Side-chain substitutions in a minibinder against the penicillinase repressor

The target was the penicillinase repressor.

Target sequence: MVRPRAEQPTPAELEILKVLWERDGPATVRDVLEVVNRRHDPPRAYTSVMSLLNVMVEKGLLGRFPKGRAFVYVPAEPRDQTLRSLLGETLERAYSGSASLLVAHLLDQSAPSPEELDLIRSLLDDYQDRSSSETTEGGDRCKPSRSKRPQG

Starting binder sequence: GPSNRPLSELERKQILGFARIYFRAQRGPYASEKMKRALREFRKEMMGDHVNVARLFDEVKKEFQ

Structure prediction before any mutation:
Amino acid sequence: MVRPRAEQPTPAELEILKVLWERDGPATVRDVLEVVNRRHDPPRAYTSVMSLLNVMVEKGLLGRFPKGRAFVYVPAEPRDQTLRSLLGETLERAYSGSASLLVAHLLDQSAPSPEELDLIRSLLDDYQDRSSSETTEGGDRCKPSRSKRPQG
Amino acid sequence: GPSNRPLSELERKQILGFARIYFRAQRGPYASEKMKRALREFRKEMMGDHVNVARLFDEVKKEFQ
Repeated sequence: MVRPRAEQPTPAELEILKVLWERDGPATVRDVLEVVNRRHDPPRAYTSVMSLLNVMVEKGLLGRFPKGRAFVYVPAEPRDQTLRSLLGETLERAYSGSASLLVAHLLDQSAPSPEELDLIRSLLDDYQDRSSSETTEGGDRCKPSRSKRPQG
Repeated sequence: GPSNRPLSELERKQILGFARIYFRAQRGPYASEKMKRALREFRKEMMGDHVNVARLFDEVKKEFQ
């Protein structure tokens, strides 16, 4: 039996992925340790970080590749793909697919600034404009900004 | 190292694994430009002038059309 998808990251594993996504490239155990220990008190041990990285390789969250005398680690998927998967699972499991309930709770939890609210509104407007324009042509390979139908 | 030496099964598996990560990131709509650039740089380091590594990348590329 084959497991084609990566297992979900634990909170500690997600912290490692954030380090690697911010670096945007291959990292050694030492590279990860240095960044993690800027945030973590008490500092994590080298062997603890190494073990976590190797578990993440076994789970399919990372690839591990030789470089010289060391190994480097790369996220198996880009950040947006992993974040979308985590959000989608939360939406289905906790919110029964109700995007509006998820958004309501997000706004209550984060209490975004007026500037952030303006950005959120722009995202909604952009989505709505793409949905309105898809009735003319729905090319999967084309960007959603292909056309708007403003009727002046 | 030698540009045409045979690759071990472990090396071959590792290169194929990276190549799939690489092409998925380059084609996907959600990879950042920083990630794409970093992976291109590591691909260059991994390939060097090695003919057999380049061939494995070409094989994987066909899977992504």

Nothing was measured in a lab: every structure and every outcome was a computed prediction.

The first candidate carried I21E, in the binder's first helix, where isoleucine had rested against target F65 and A76. Its predicted affinity was lower than that of the starting design. It could not be placed reliably on the target, but a charged group was probably a poor match for these nonpolar neighbours.

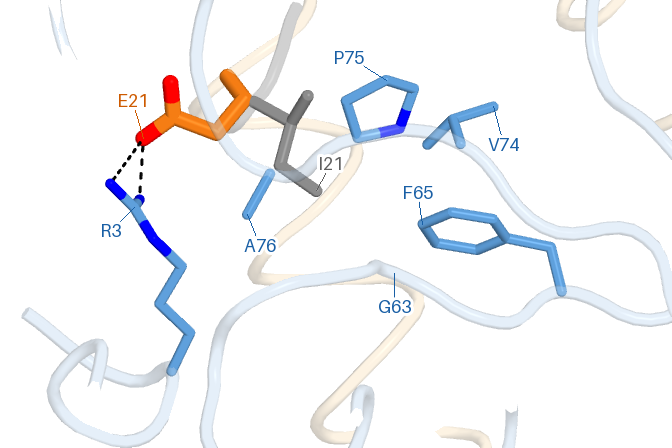
I21E near target F65, V74 and A76, with the old side chain in gray, the new one in orange and target residues in blue. These views use one predicted model apiece and draw its polar contacts as dashes; the discussion ignores those that don't recur across predictions.

K34Y, in the binder's second helix, replaced a lysine that lay against target D24 and formed a salt bridge with it. The modelled complex appeared less stable than the starting one. The tyrosine's position was uncertain, but a neutral ring cannot pair charges with an aspartate, which may explain the loss.

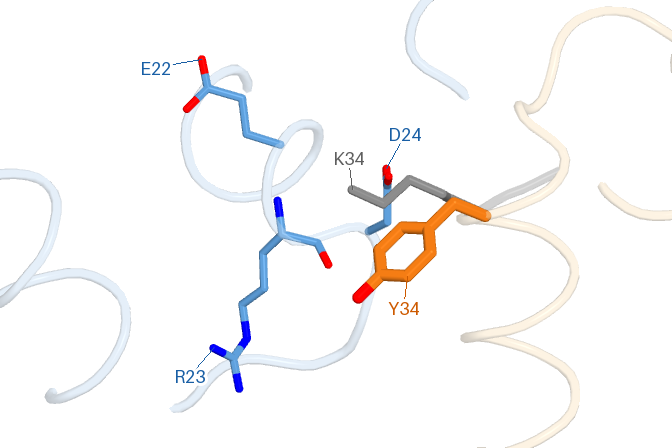
K34Y laid onto the earlier design's pose, beside target E22, R23 and D24.

Q14R changed a first-helix glutamine that sat against target P66. Introduced into the starting design, it produced a predicted loss in binding. No dependable arrangement emerged, though target R64 lay nearby and could have repelled a second arginine.

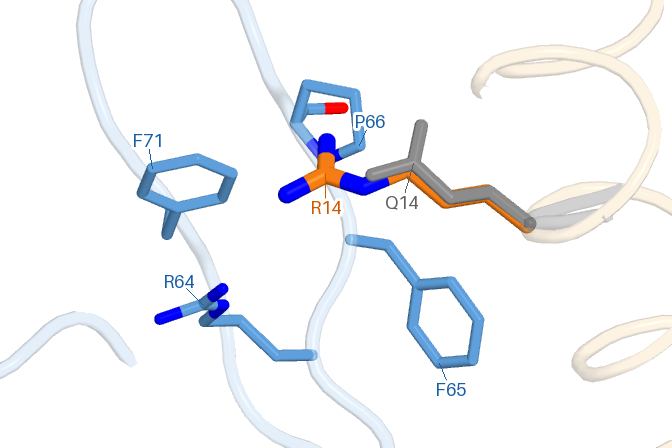
Q14R overlaid on the earlier pose, with target R64, F65, P66 and F71.

I21Q returned to the binder isoleucine that touched target F65 and A76. There was reason to expect that it made binding weaker than in the starting design. Its contacts could not be established. Since neutral glutamine and charged glutamate both fared worse, the likely common cause was the loss of a hydrophobic side chain.

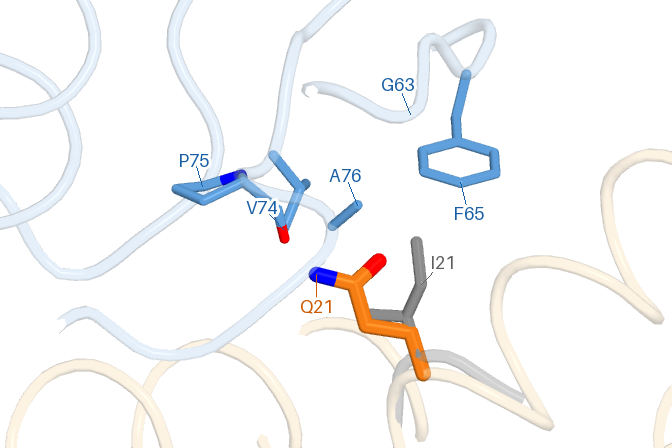
I21Q superimposed on the earlier pose, near target F65, V74 and A76.

The next candidate, L39W, enlarged a second-helix leucine that only grazed target V74. Predicted affinity worsened relative to the start. The binder had no well-defined placement, so crowding by the large indole ring remained only a possible explanation.

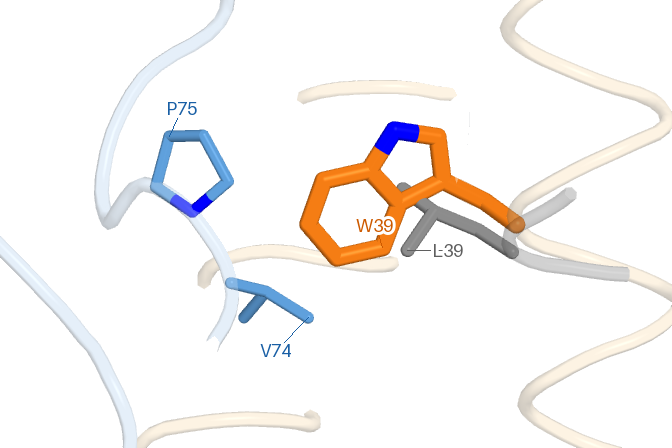
L39W with target V74 and P75.

A25V and F42W came together. Binder A25, in the first helix, had brushed target P78, while F42, in the second, had nestled among target P26, F65, K67 and V72. The variant's computed affinity was lower than the starting design's, and its geometry was unresolved. Tryptophan may have been too large for the phenylalanine's site, but the effects of the two substitutions could not be separated.

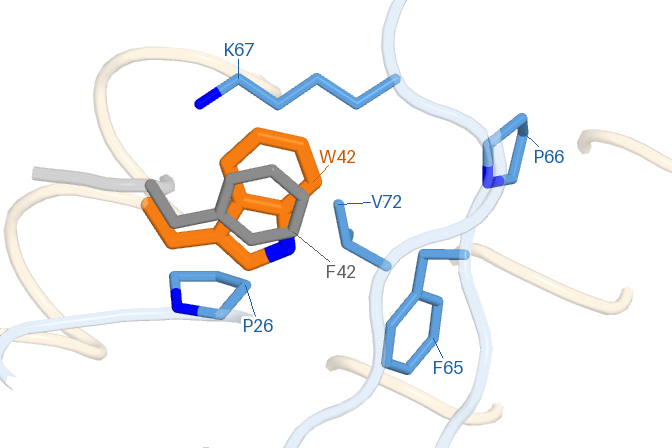
F42W among target P26, F65, K67 and V72.

Another candidate combined I21V and R24Y in the first helix. The isoleucine had contacted target F65 and A76, and the arginine had lightly touched target A76 and Q81. With both substitutions, the predicted complex appeared less stable than the starting one, and it yielded no trustworthy contacts. Valine is hydrophobic but shorter and may have reached the target less well, although the tyrosine could equally have been responsible.

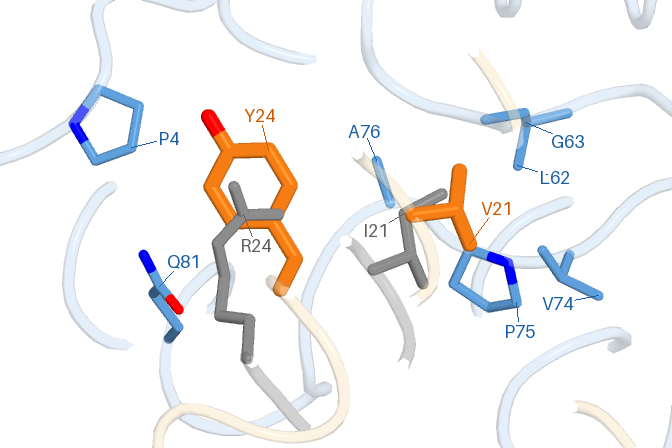
I21V and R24Y near target V74, P75, A76 and Q81.

Q14D put aspartate in place of the first-helix glutamine beside target P66. Introduced into the starting design, it produced a large predicted gain in binding, and this candidate became the best design so far. The aspartate only skimmed target R64, F65 and P66. Elsewhere, binder K34 gained a hydrogen bond to the backbone of target E22, and binder M35 settled against target P78. The aspartate's own light contacts did not explain so large a gain, but attraction to the positive charge of target R64 would fit both this result and the loss with Q14R.

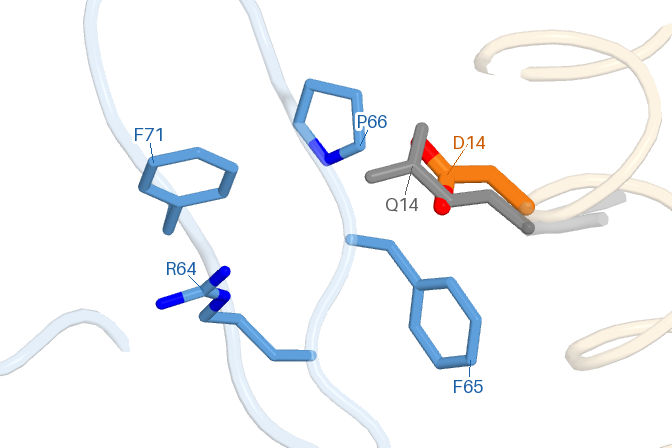
Q14D with target R64, F65, P66 and F71.

With Q14D carried forward, G17R added a long side chain to the first helix, where glycine had scarcely met target F65. Binding was expected to be weaker than in the best design so far. The arginine lay against target V57 and G63, and binder D14 formed a salt bridge with target R64. However, binder I21 left target F65, binder Y30 left target D80, and binder R24 lost its hydrogen bond to the backbone of target A76. Making room for the arginine apparently cost more than the new contacts returned.

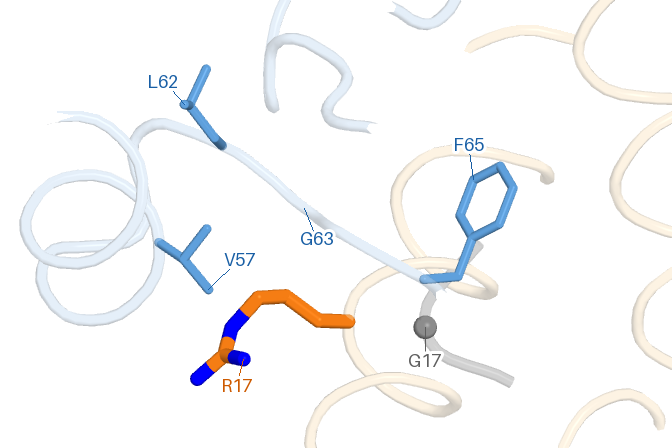
G17R near target V57, L62, G63 and F65.

Next came A38I, at a second-helix alanine that sat against target D24. Predicted affinity worsened sharply compared with the Q14D design. No reliable structure was obtained, but a bulky, branched, nonpolar group plausibly fitted badly so close to this acidic target loop.

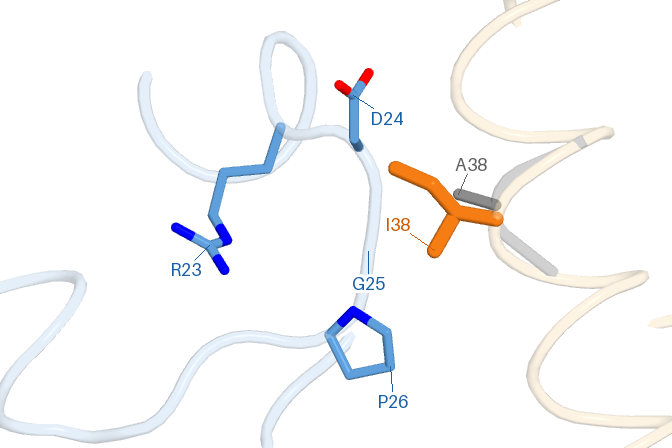
A38I laid onto the earlier pose, beside target R23, D24, G25 and P26.

R24P and K34I were paired. Binder R24 had hydrogen-bonded to the backbone of target A76, while binder K34 had done so with target E22 and leaned on target R23 and D24. The variant's predicted affinity was far lower than that of the best design so far, and its placement was uncertain. Neither new side chain could donate those hydrogen bonds, and proline might also have distorted the first helix, so either substitution could have contributed.

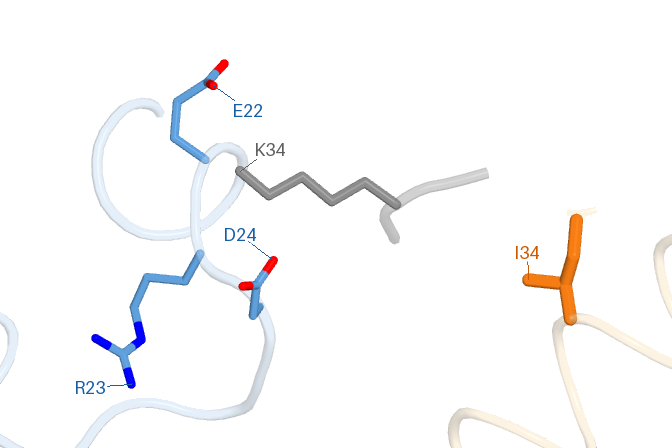
K34I overlaid on the earlier pose, with target E22, R23 and D24.

M46E altered a second-helix methionine that had no consistent contact with the target. Carrying it, the modelled complex appeared more stable than the Q14D design, and the substitution was kept. The glutamate lay against target K67 and formed a salt bridge with it. The binder also shifted, so that its D14 paired with target R64 and its I15 met target F65. In exchange, binder I21 lost contact with target F65, binder M35 left target P78, and binder K34 gave up its hydrogen bond to target E22. Charge pairing with the target's basic strand probably outweighed these losses.

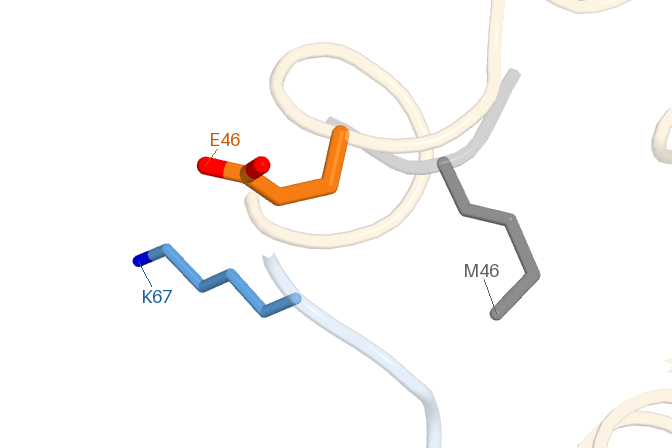
M46E beside target K67.

D14S and R24H were then made in the first helix of the design carrying Q14D and M46E. Binder D14 had been salt-bridged to target R64, and binder R24 had lain against the like-charged target R3. Together the substitutions produced a large predicted loss in binding, with no clear arrangement of the complex. Removing the negative charge at position 14 was a likely cause, in keeping with the earlier variants there, though the histidine's share was unknown.

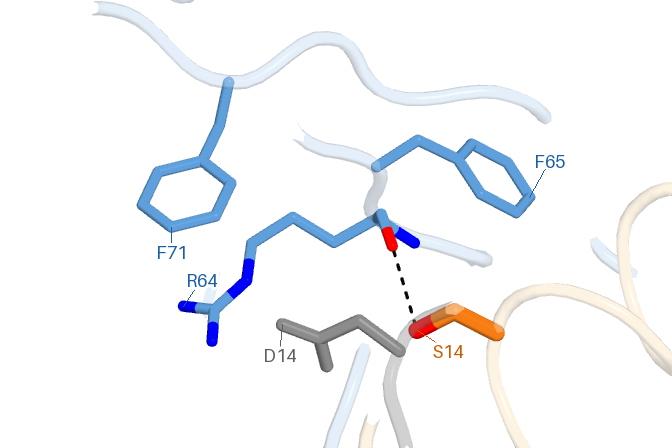
D14S with target R64, F65 and F71.

R24Y was combined with V53W. The binder arginine had been next to target R3, and the valine, in the third helix, had rested on target F65. There was reason to expect much weaker binding than in the best design so far. The new contacts could not be determined. Any relief of charge repulsion was seemingly outweighed, perhaps by tryptophan crowding target F65, but R24Y had also appeared in an earlier unfavorable pair and could not be cleared.

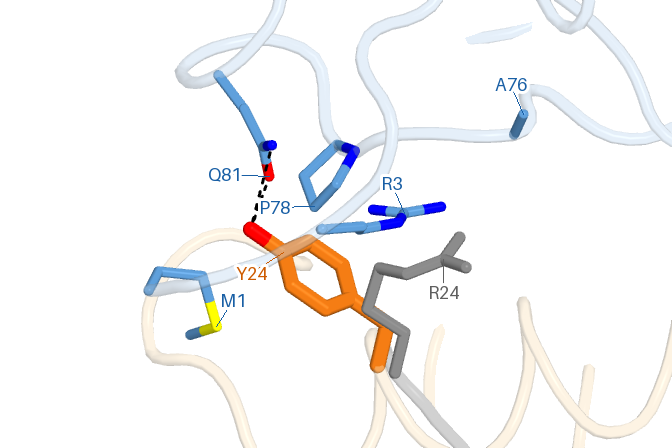
R24Y near target R3, A76, P78 and Q81.

L10Q changed a first-helix leucine in glancing contact with target R64. Predicted affinity was roughly maintained, and the substitution was not carried forward. Glutamine touched the same target residue just as lightly, suggesting that this peripheral position contributed little with either side chain.

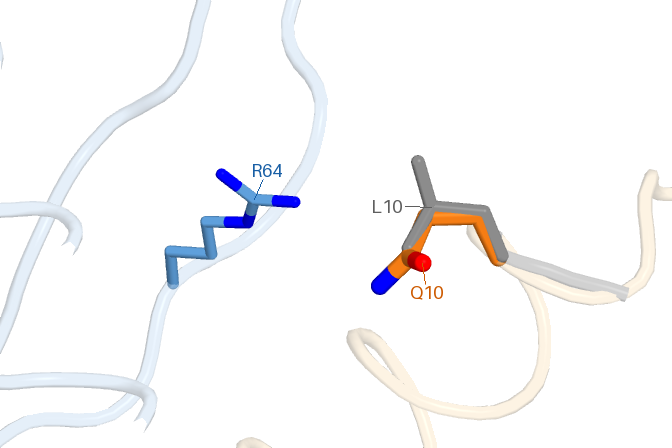
L10Q beside target R64.

K13I and F18I both altered the first helix. The lysine had formed a salt bridge with target E58, and the phenylalanine had lain against target R64, F65 and V74. The variant's computed affinity was far lower than that of the best design so far. Binder I13 made no lasting contact, while I18 met target G63, R64 and F65. The binder moved, its S32 gaining a hydrogen bond to target D24 and its M35 and A38 reaching target V74 and P26, respectively. Meanwhile, binder I15 came away from target F65 and P66, and binder L39 from target P26. The missing salt bridge, the missing aromatic ring or both could have accounted for the drop.

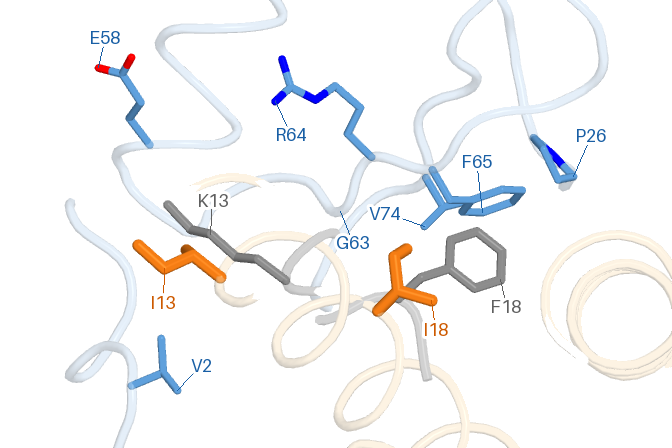
K13I and F18I with target E58, G63, R64, F65 and V74.

G28S and A38S introduced two serines. Binder G28, in the loop between the first two helices, had made no regular contact, and binder A38 by then only brushed target D24 and G25. The modelled complex appeared more stable than the best design so far, and both substitutions were kept. Binder S28 grazed target P78, while S38 formed a hydrogen bond to the backbone of target D24. A small polar group may have suited position 38 where bulky isoleucine had not, although neither serine was tested alone.

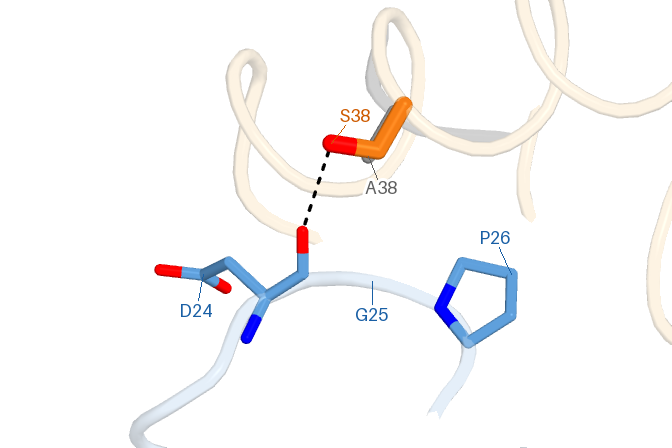
A38S beside target D24, G25 and P26.

That candidate was the best overall. It carried Q14D, G28S, A38S and M46E, its interface was modelled with confidence, and it was predicted to bind far better than the start.

Final binder sequence: GPSNRPLSELERKDILGFARIYFRAQRSPYASEKMKRSLREFRKEEMGDHVNVARLFDEVKKEFQ

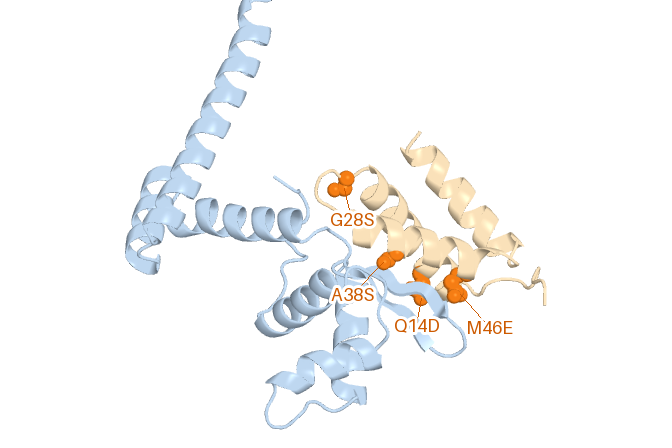
The whole final complex, with the target in pale blue, the binder in pale orange and the side chains that differ from the start as orange spheres.

Taken together, the predictions favored a hydrophobic centre flanked by acidic side chains. Binder I15, F18, F42 and V53 gathered around target F65, binder I21 covered target V74 and A76, and binder L39 and F42 met target P26. Beside this patch, aspartate at binder position 14 and glutamate at position 46 paired with target R64 and K67, and each was supported by a single substitution. At the target loop around D24, the favored design kept binder S32, K34 and M35 and had a small hydrogen-bonding side chain at position 38, while binder Y30 lay across target P78, D80 and R84.

The predictions disfavored arginine at binder positions 14 and 17, polar replacements for I21, tyrosine in place of K34, and bulky nonpolar substitutions at positions 38 and 39. With less certainty, because the evidence came from paired substitutions, they also favored keeping binder K13, F18 and R24 and avoiding tryptophan at positions 42 and 53.